The site on this target sets a mixed chemical problem. Much of it is greasy, built from leucine, alanine, phenylalanine and methionine side chains, and it asks for oil-loving partners. Running through it is a helix with glycines on its surface, where there is little side chain to grip and close fit matters. Around the edges sit acidic residues, which favor positive charge. A binder has to satisfy all three features at once.

The target is a DUF2478 domain-containing protein from Paracoccaceae. The binder is a small helical protein of 67 residues. Everything here, structures and outcomes alike, comes from computation; no change in binding has been checked by measurement.

Target sequence: MLGYIIAEAGADRCLADLARRLDDAGIAFAGAIQRNTARSDGQPDDMDLRVIGTDRVIRISQSLGPGSAGCRLNAASLEEAAGLVAAALDTGAPRVLLLNRFGRQEAEGRGFRPLIGRALGEGVAVLTAVGAEYAEAFHAFAGDMGECLPADAARLFDWCREAVAVTPD

Starting binder sequence: SRAYRILRRAVRERRELTEEEKAAVEAEPGDPAMRRLLRLLVQAKDPDGGLRRFFFEQFEELRRRRR

In the starting model, the binder's helix 3 and helix 4, with the loop between them, cover the site. L51 and F55 sit among the target's L120, F141, A142, G121 and M145. F54 lies against the target's R113, P114, G117 and F141. R36 lies by the target's E122, and K45 forms a salt bridge with its D144. Each mutant below is compared with the current lead, which at first is this starting design.

### F to Q at position 55

F55 is on helix 4 of the binder, pressed against the target's L120, G121 and M145. The replacement swaps its aromatic ring for a polar amide. If this mutant were built, would it beat the current lead at binding the target?

Probably not; it is predicted to fall far short, and the lead stands. The model finds no dependable placement for Q55, so there are no new contacts to read. A likely reason is that a polar side chain is a poor partner for leucine and methionine.

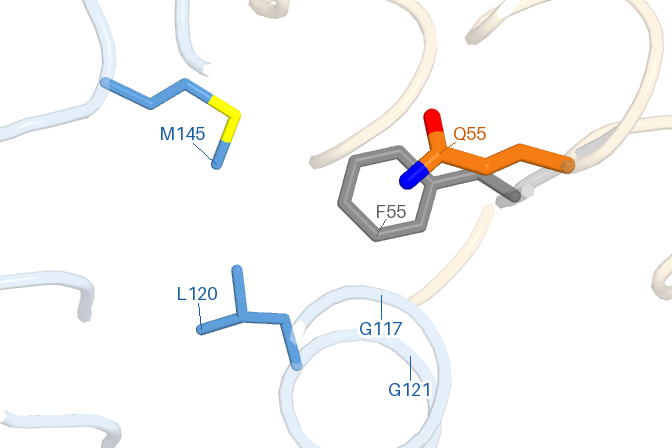
F55Q laid onto the earlier pose, with the old side chain gray, the new one orange and the target's G117, L120, G121 and M145 blue. These views use one predicted model apiece and draw its polar contacts as dashes; the description keeps to bonds found in a majority of the models.

### Q to R at position 43, with R to Q at position 67

Q43, on helix 3, only grazes the target's M145. R67, at the end of the chain, has no steady contact with the target. This mutant changes both. What is your verdict on the pair: a help, a hindrance, or neither for binding?

A help, by the prediction, and a plain one. Both replacements are carried forward into the current lead. R43 now lightly touches the target's D144 as well as M145, while Q67 still touches nothing steadily. Positive charge near an acidic residue may be part of the reason, but the two changes came together, so neither can claim the gain.

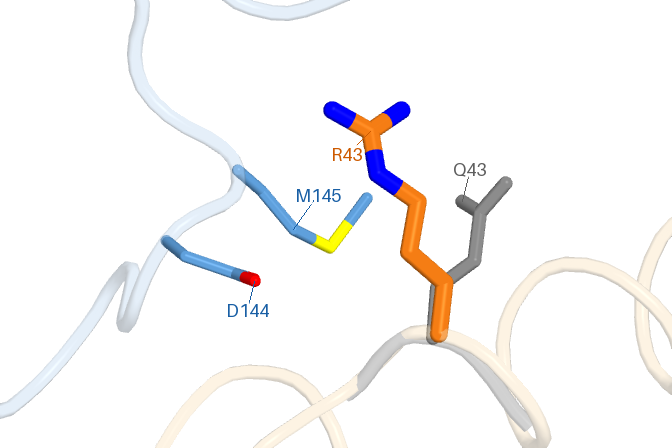
Q43R beside the target's D144 and M145.

### R to L at position 36

R36, on helix 3, lies against the target's E122 and G123. The replacement keeps a fair-sized side chain but removes its charge. Does this mutant hold on to the target more tightly?

Seemingly not; its predicted grip loosens badly, and the current lead is kept. L36 has no trustworthy position in the model. The loss fits a simple inference: leucine cannot offer the positive charge that arginine brings to the acidic E122.

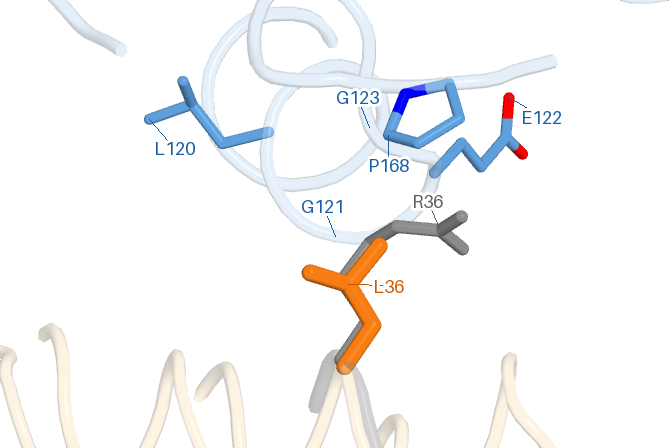
R36L laid onto the earlier pose, near the target's L120, G121, E122, G123 and P168.

### R to M at position 43

R43 came in with the paired change and lightly touches the target's D144 and M145. Methionine is also long and flexible, but it is uncharged. Would this mutant, if made, outdo the current lead?

Probably not; the model expects it to fall short, by a plain margin, so R43 stays. M43 keeps a light touch on the target's M145 but loses D144. Losing the charge that suits an acidic neighbor is the likeliest reason.

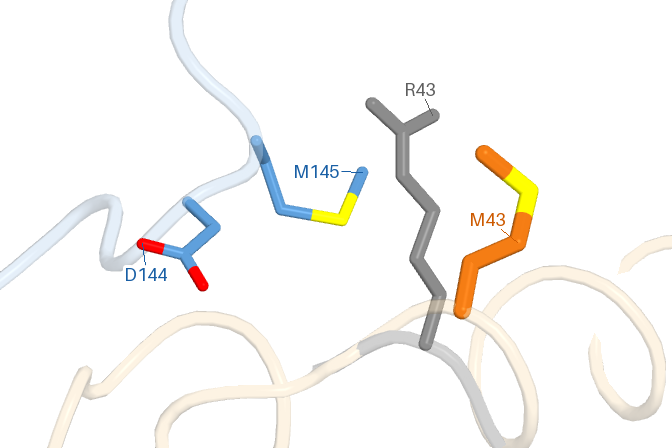
R43M beside the target's D144 and M145.

### F to W at position 54

F54, on helix 4, packs against the target's P114, G117 and F141. Tryptophan is aromatic too, but larger. Is this replacement a help, a hindrance, or neither for binding the target?

A hindrance, and a large one by prediction; the lead does not change. W54 cannot be placed with confidence, so its contacts are unknown. Perhaps the bigger ring system is too bulky for the space.

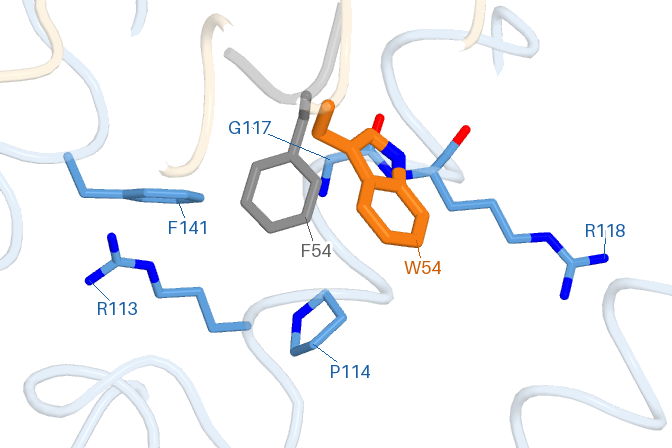
F54W near the target's R113, P114, G117, R118 and F141.

### F to L at position 55

Back to F55 and its neighbors, the target's L120, G121 and M145. Leucine stays greasy, unlike the glutamine tried earlier, but it is smaller and has no ring. Does the grip on the target tighten?

Seemingly not; it is predicted to loosen greatly, and F55 remains. The model gives no reliable position for L55. Since this side chain is still oily, greasiness alone seems not to be enough here; the size or flatness of the aromatic ring may matter too.

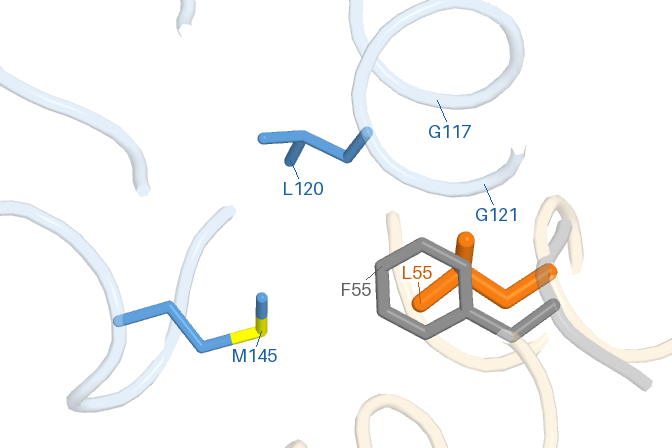
F55L near the target's G117, L120, G121 and M145.

### K to R at position 45, with F to W at position 55

K45, in the loop between the helices, forms a salt bridge with the target's D144. F55 packs on the target's L120, G121 and M145. Here one positive residue replaces another, and one aromatic replaces another. Would the double mutant surpass the current lead?

Probably not; it is expected to fall far short, and neither replacement is kept. Neither new side chain settles into a dependable position. Tryptophan's extra bulk could be a problem in the space F55 fills, but the arginine may contribute as well, and this mutant cannot separate them.

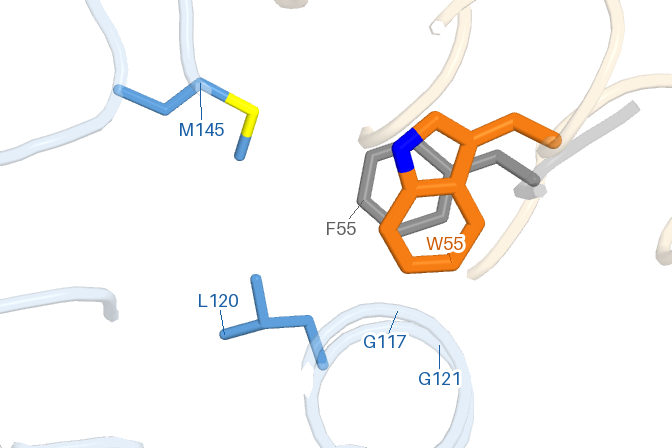
F55W laid onto the earlier pose, near the target's G117, L120, G121 and M145.

### Q to R at position 58

Q58, on helix 4, uses its side chain to hydrogen-bond to the backbone of the target's G117, and it also rests on G121. Arginine is longer and charged. What would you call this replacement: a help, a hindrance, or neither?

A hindrance, plainly though not drastically, according to the prediction. Q58 stays. R58 makes no steady contact with the target, so the hydrogen bond is gone. Nearby, F54 loses the target's F141 while F55 gains G117. The longer, charged side chain probably fits less well where the neutral amide had a partner.

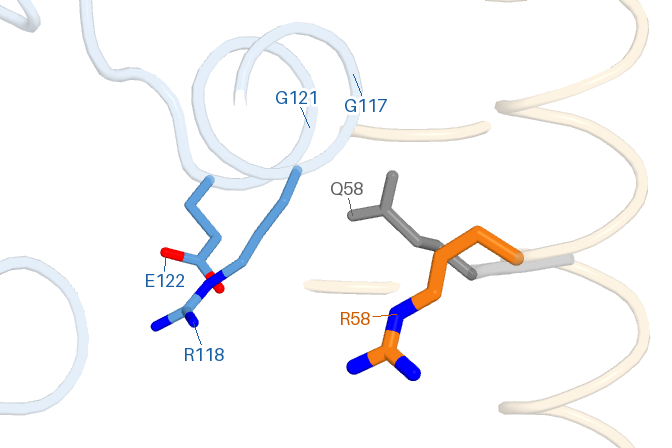
Q58R near the target's G117, R118, G121 and E122.

### R to N at position 43

R43 lightly touches the target's D144 and M145. Asparagine is polar but short, and it carries no charge. Does this mutant keep a firmer hold on the target?

Seemingly not; its modelled grip weakens severely, and R43 stays in the lead. N43 has no well-defined placement. The lost charge and reach point in the expected direction, but such light contacts do not readily explain so large a drop.

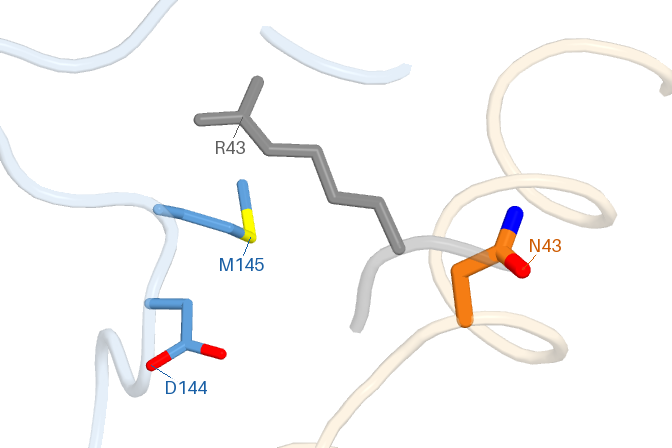
R43N beside the target's D144 and M145.

### L to N at position 51, with F to N at position 55

L51, on helix 4, packs on the target's L120, F141, A142 and M145, and its backbone hydrogen-bonds with the backbone of F141. F55 covers L120, G121 and M145. Both now become asparagine. Suppose the mutant were built: would it bind better than the current lead?

Most likely not; the prediction puts it far behind, and both original residues stay. Neither asparagine can be placed reliably. Two polar side chains in place of two greasy ones should suit this oily surface poorly, though the share owed to each is unknown.

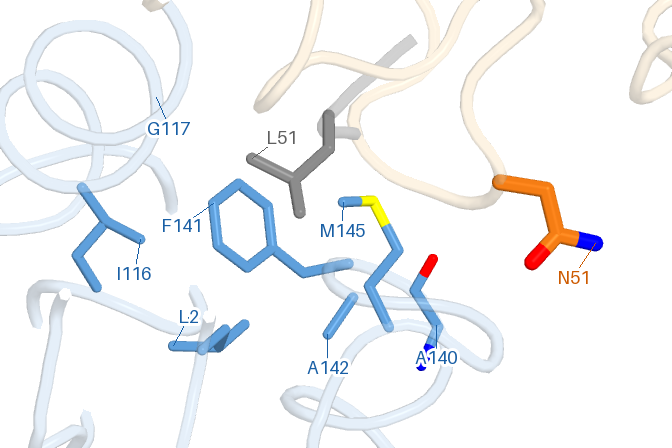
L51N laid onto the earlier pose, near the target's L2, I116, G117, A140, F141, A142 and M145.

### L to F at position 40, with D to E at position 46

L40, on helix 3, brushes the target's L120, G121 and M145. D46, in the loop, brushes A140 and F141. The mutant enlarges both side chains while keeping one greasy and the other acidic. Help, hindrance, or neither?

A hindrance, and a large one in the model's judgment; the current lead is unchanged. No confident contacts can be read for F40 or E46. Added size may disturb a close fit, but the pair does not show which replacement does the harm.

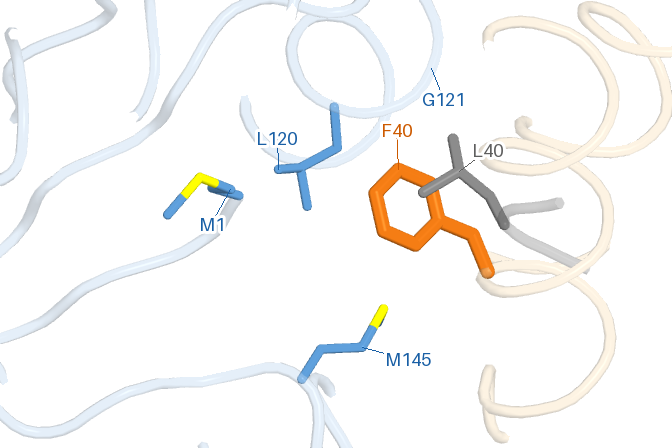
L40F near the target's M1, L120, G121 and M145.

### F to L at position 54

F54 packs on the target's P114, G117 and F141. Tryptophan has been tried here; leucine goes the other way, smaller and without a ring. Does it improve the hold on the target?

Seemingly not; the predicted hold is much looser, and F54 is retained. L54 has no reliable placement. Leucine is still greasy and should not be too big, so the contacts leave the size of this loss unexplained.

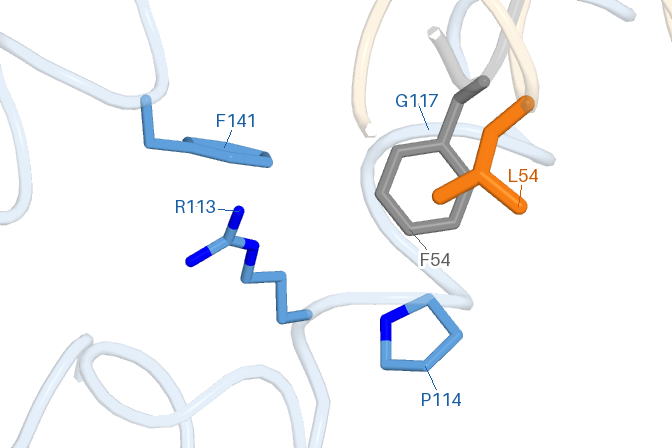
F54L near the target's R113, P114, G117 and F141.

### R to L at position 36, with F to I at position 55

R36 lies against the target's E122 and G123, and F55 against L120, G121 and M145. This mutant repeats the leucine at 36 and adds a branched, ringless side chain at 55. Would it be expected to beat the current lead?

Probably not; a large shortfall is predicted, and nothing is carried forward. Neither new residue has a clear position. Losing the charge at 36 was already predicted to be costly on its own, so this result says little about isoleucine by itself.

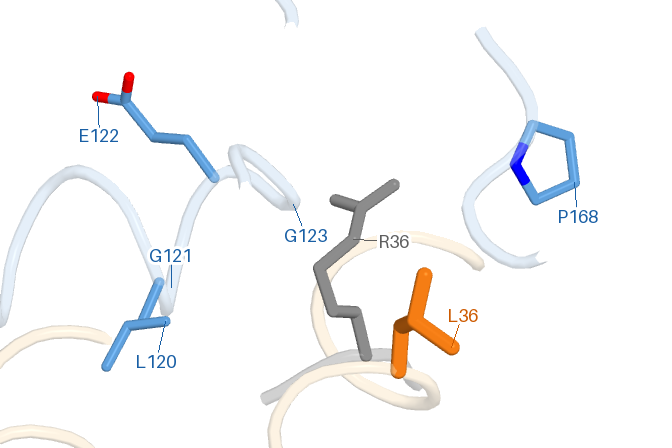
R36L laid onto the earlier pose, near the target's L120, G121, E122, G123 and P168.

### G to A at position 50

G50 stands at the start of helix 4 and lightly touches the target's R113 and F141. Alanine adds a single methyl group. Is so small a replacement a help, a hindrance, or neither for binding?

A hindrance, and by prediction a large one, so the glycine is kept. The model offers no trustworthy contacts for A50. One possible reason is that even a methyl group is too much where the chain runs close to the target.

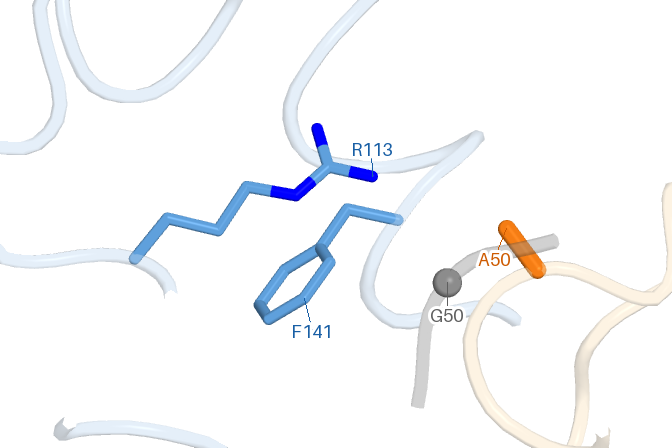
G50A laid onto the earlier pose, near the target's R113 and F141.

### L to T at position 37, with L to F at position 40

L37, on helix 3, packs on the target's G121, and L40 lightly touches L120, G121 and M145. One becomes smaller and more polar, the other larger and aromatic. Does the mutant cling more tightly?

Seemingly not; its computed grip is far weaker, and both leucines remain. T37 and F40 lack dependable positions. A more polar residue at 37 and a bulkier one at 40 could each hurt, and the result does not divide the blame.

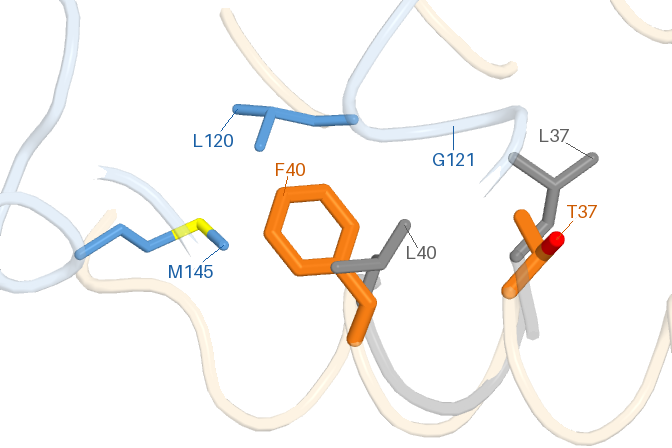
L40F and L37T laid onto the earlier pose, near the target's L120, G121 and M145.

### G to S at position 49

G49, in the loop just before helix 4, makes no steady contact with the target in the current lead. Serine adds a small polar side chain. If it were built, would this mutant bind better than the lead?

Most likely, yes; a plain gain is predicted, and S49 joins the current lead. It lightly touches the target's A140, F141, A142 and G143. Around it, A44 now packs on M145 and D46 on G143, and K45 trades its salt bridge with D144 for a hydrogen bond from its backbone. L37 loses G121, and F54 loses P114. The small side chain may give the loop a little more to hold with, though the surrounding shifts make the cause uncertain.

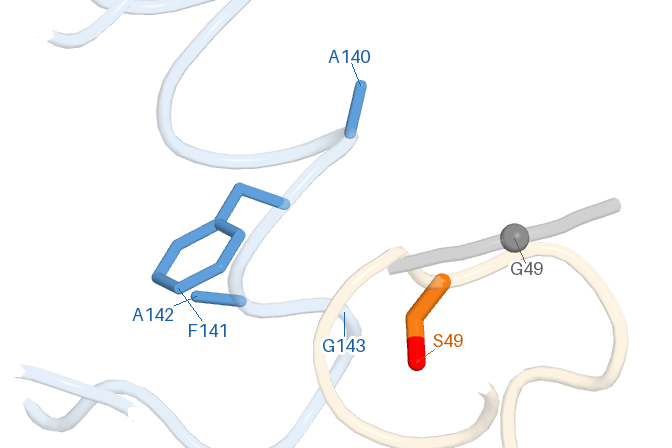
G49S, with the old binder laid onto the new pose, near the target's A140, F141, A142 and G143.

### F to A at position 54

In the current lead, F54 packs on the target's G117 and R118. Alanine removes the ring and nearly all the side chain's reach. Help, hindrance, or neither?

A help, the prediction says, and a plain one; A54 enters the current lead. It barely reaches the target's G117, but L37 now packs on G121, and F55 on G121 and M145. Removing bulk may let these neighbors settle closer. That does not explain why leucine fared so badly here, although leucine was tried before S49 was present.

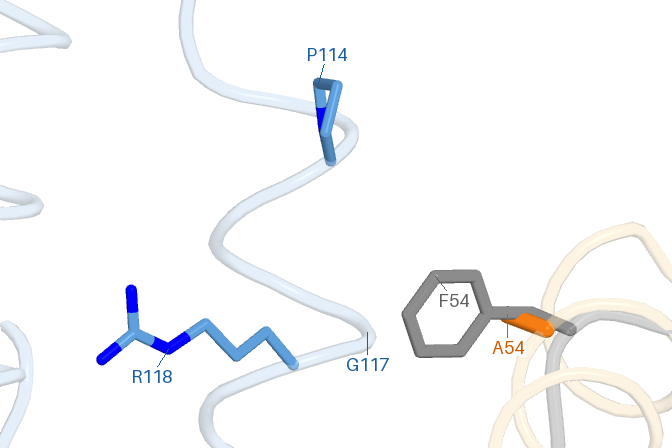
F54A near the target's P114, G117 and R118.

### G to P at position 50, with F to L at position 55

G50's backbone hydrogen-bonds with the backbone of the target's A140 and F141. F55 packs on L120, G121 and M145. The mutant puts proline at 50 and leucine at 55. Does it grip the target more strongly?

Seemingly not; the predicted grip is plainly weaker, and both replacements are dropped. P50 packs on F141 but loses the backbone hydrogen bonds, and L55 keeps only M145. L40 gains L120 and M145 but gives up G121. Proline's limited capacity for backbone hydrogen bonding fits the first loss, but the two changes cannot be separated.

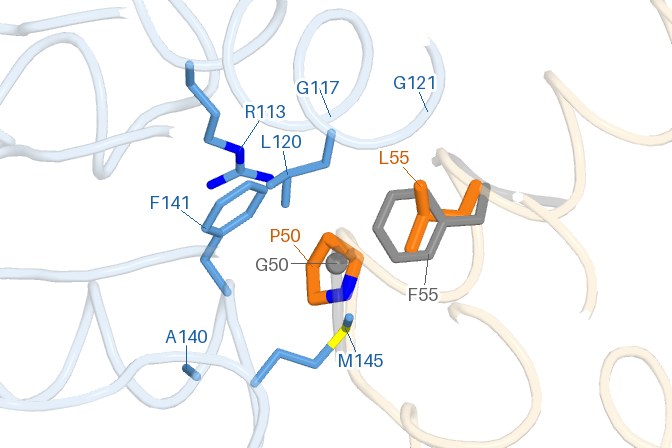
F55L and G50P near the target's R113, G117, L120, G121, A140, F141 and M145.

### R to D at position 36

R36 still lies against the target's E122 and G123. Aspartate is shorter and reverses the charge. Would this mutant, once made, be expected to outperform the current lead?

Probably not; it is predicted to fall far short, and R36 stays. D36 has no dependable placement. Negative charge near the target's acidic E122 would be expected to repel rather than attract.

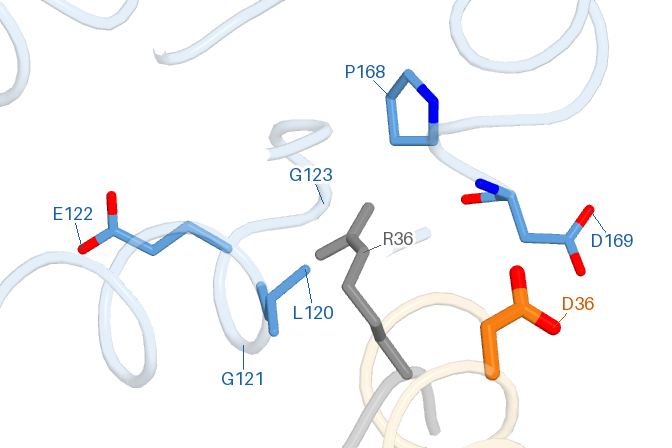
R36D laid onto the earlier pose, near the target's L120, G121, E122, G123, P168 and D169.

### The best design overall

The best design carries R43, Q67, S49 and A54, and it is predicted to bind far better than the starting design.

Final binder sequence: SRAYRILRRAVRERRELTEEEKAAVEAEPGDPAMRRLLRLLVRAKDPDSGLRRAFFEQFEELRRRRQ

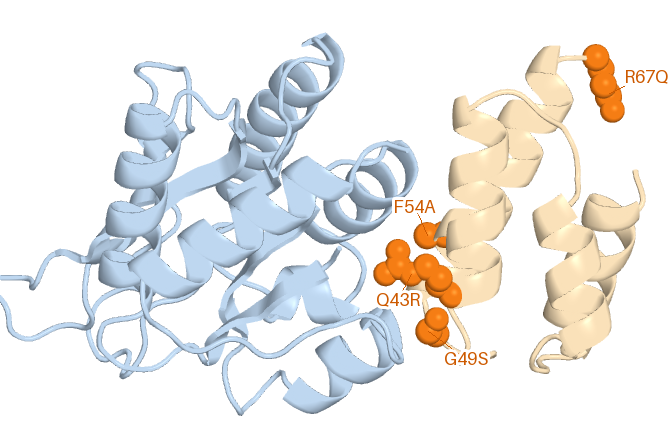
The whole final complex, with the target pale blue, the binder pale orange and the side chains that differ from the start as orange spheres.

### What this target wants from a binder

The predictions favor a greasy core on helix 4. F55 is its clearest requirement: glutamine and leucine each failed there alone, and every pair that changed it also lost. L51 packs on the target's L120, F141, A142 and M145, so an oily side chain looks right, though it was tested only alongside a change at 55. On helix 3, L37 and L40 both pack on G121; they too were changed only in pairs, so keeping them is sensible rather than proven.

Around that core, charge and polarity matter. Position 36 favors arginine near the acidic E122; leucine and aspartate both did badly. Position 43 also favors arginine over methionine or asparagine, though its gain over glutamine came with the change at 67, and in the final model it packs on M145 rather than D144. K45 stays close to D144, while Q58 is better left as a neutral hydrogen-bonding side chain than made into arginine.

Small residues suit the turn into helix 4. Serine is favored over glycine at 49, while glycine is the safe choice at 50, where its backbone bonds to A140 and F141. At 54, alanine is favored in the presence of S49, and tryptophan and leucine fared poorly before it.

What to avoid, then, is polar side chains in the greasy core, lost or reversed charge beside E122, and added bulk at position 50. All of this is what the models favor; whether any of these designs truly binds remains unknown.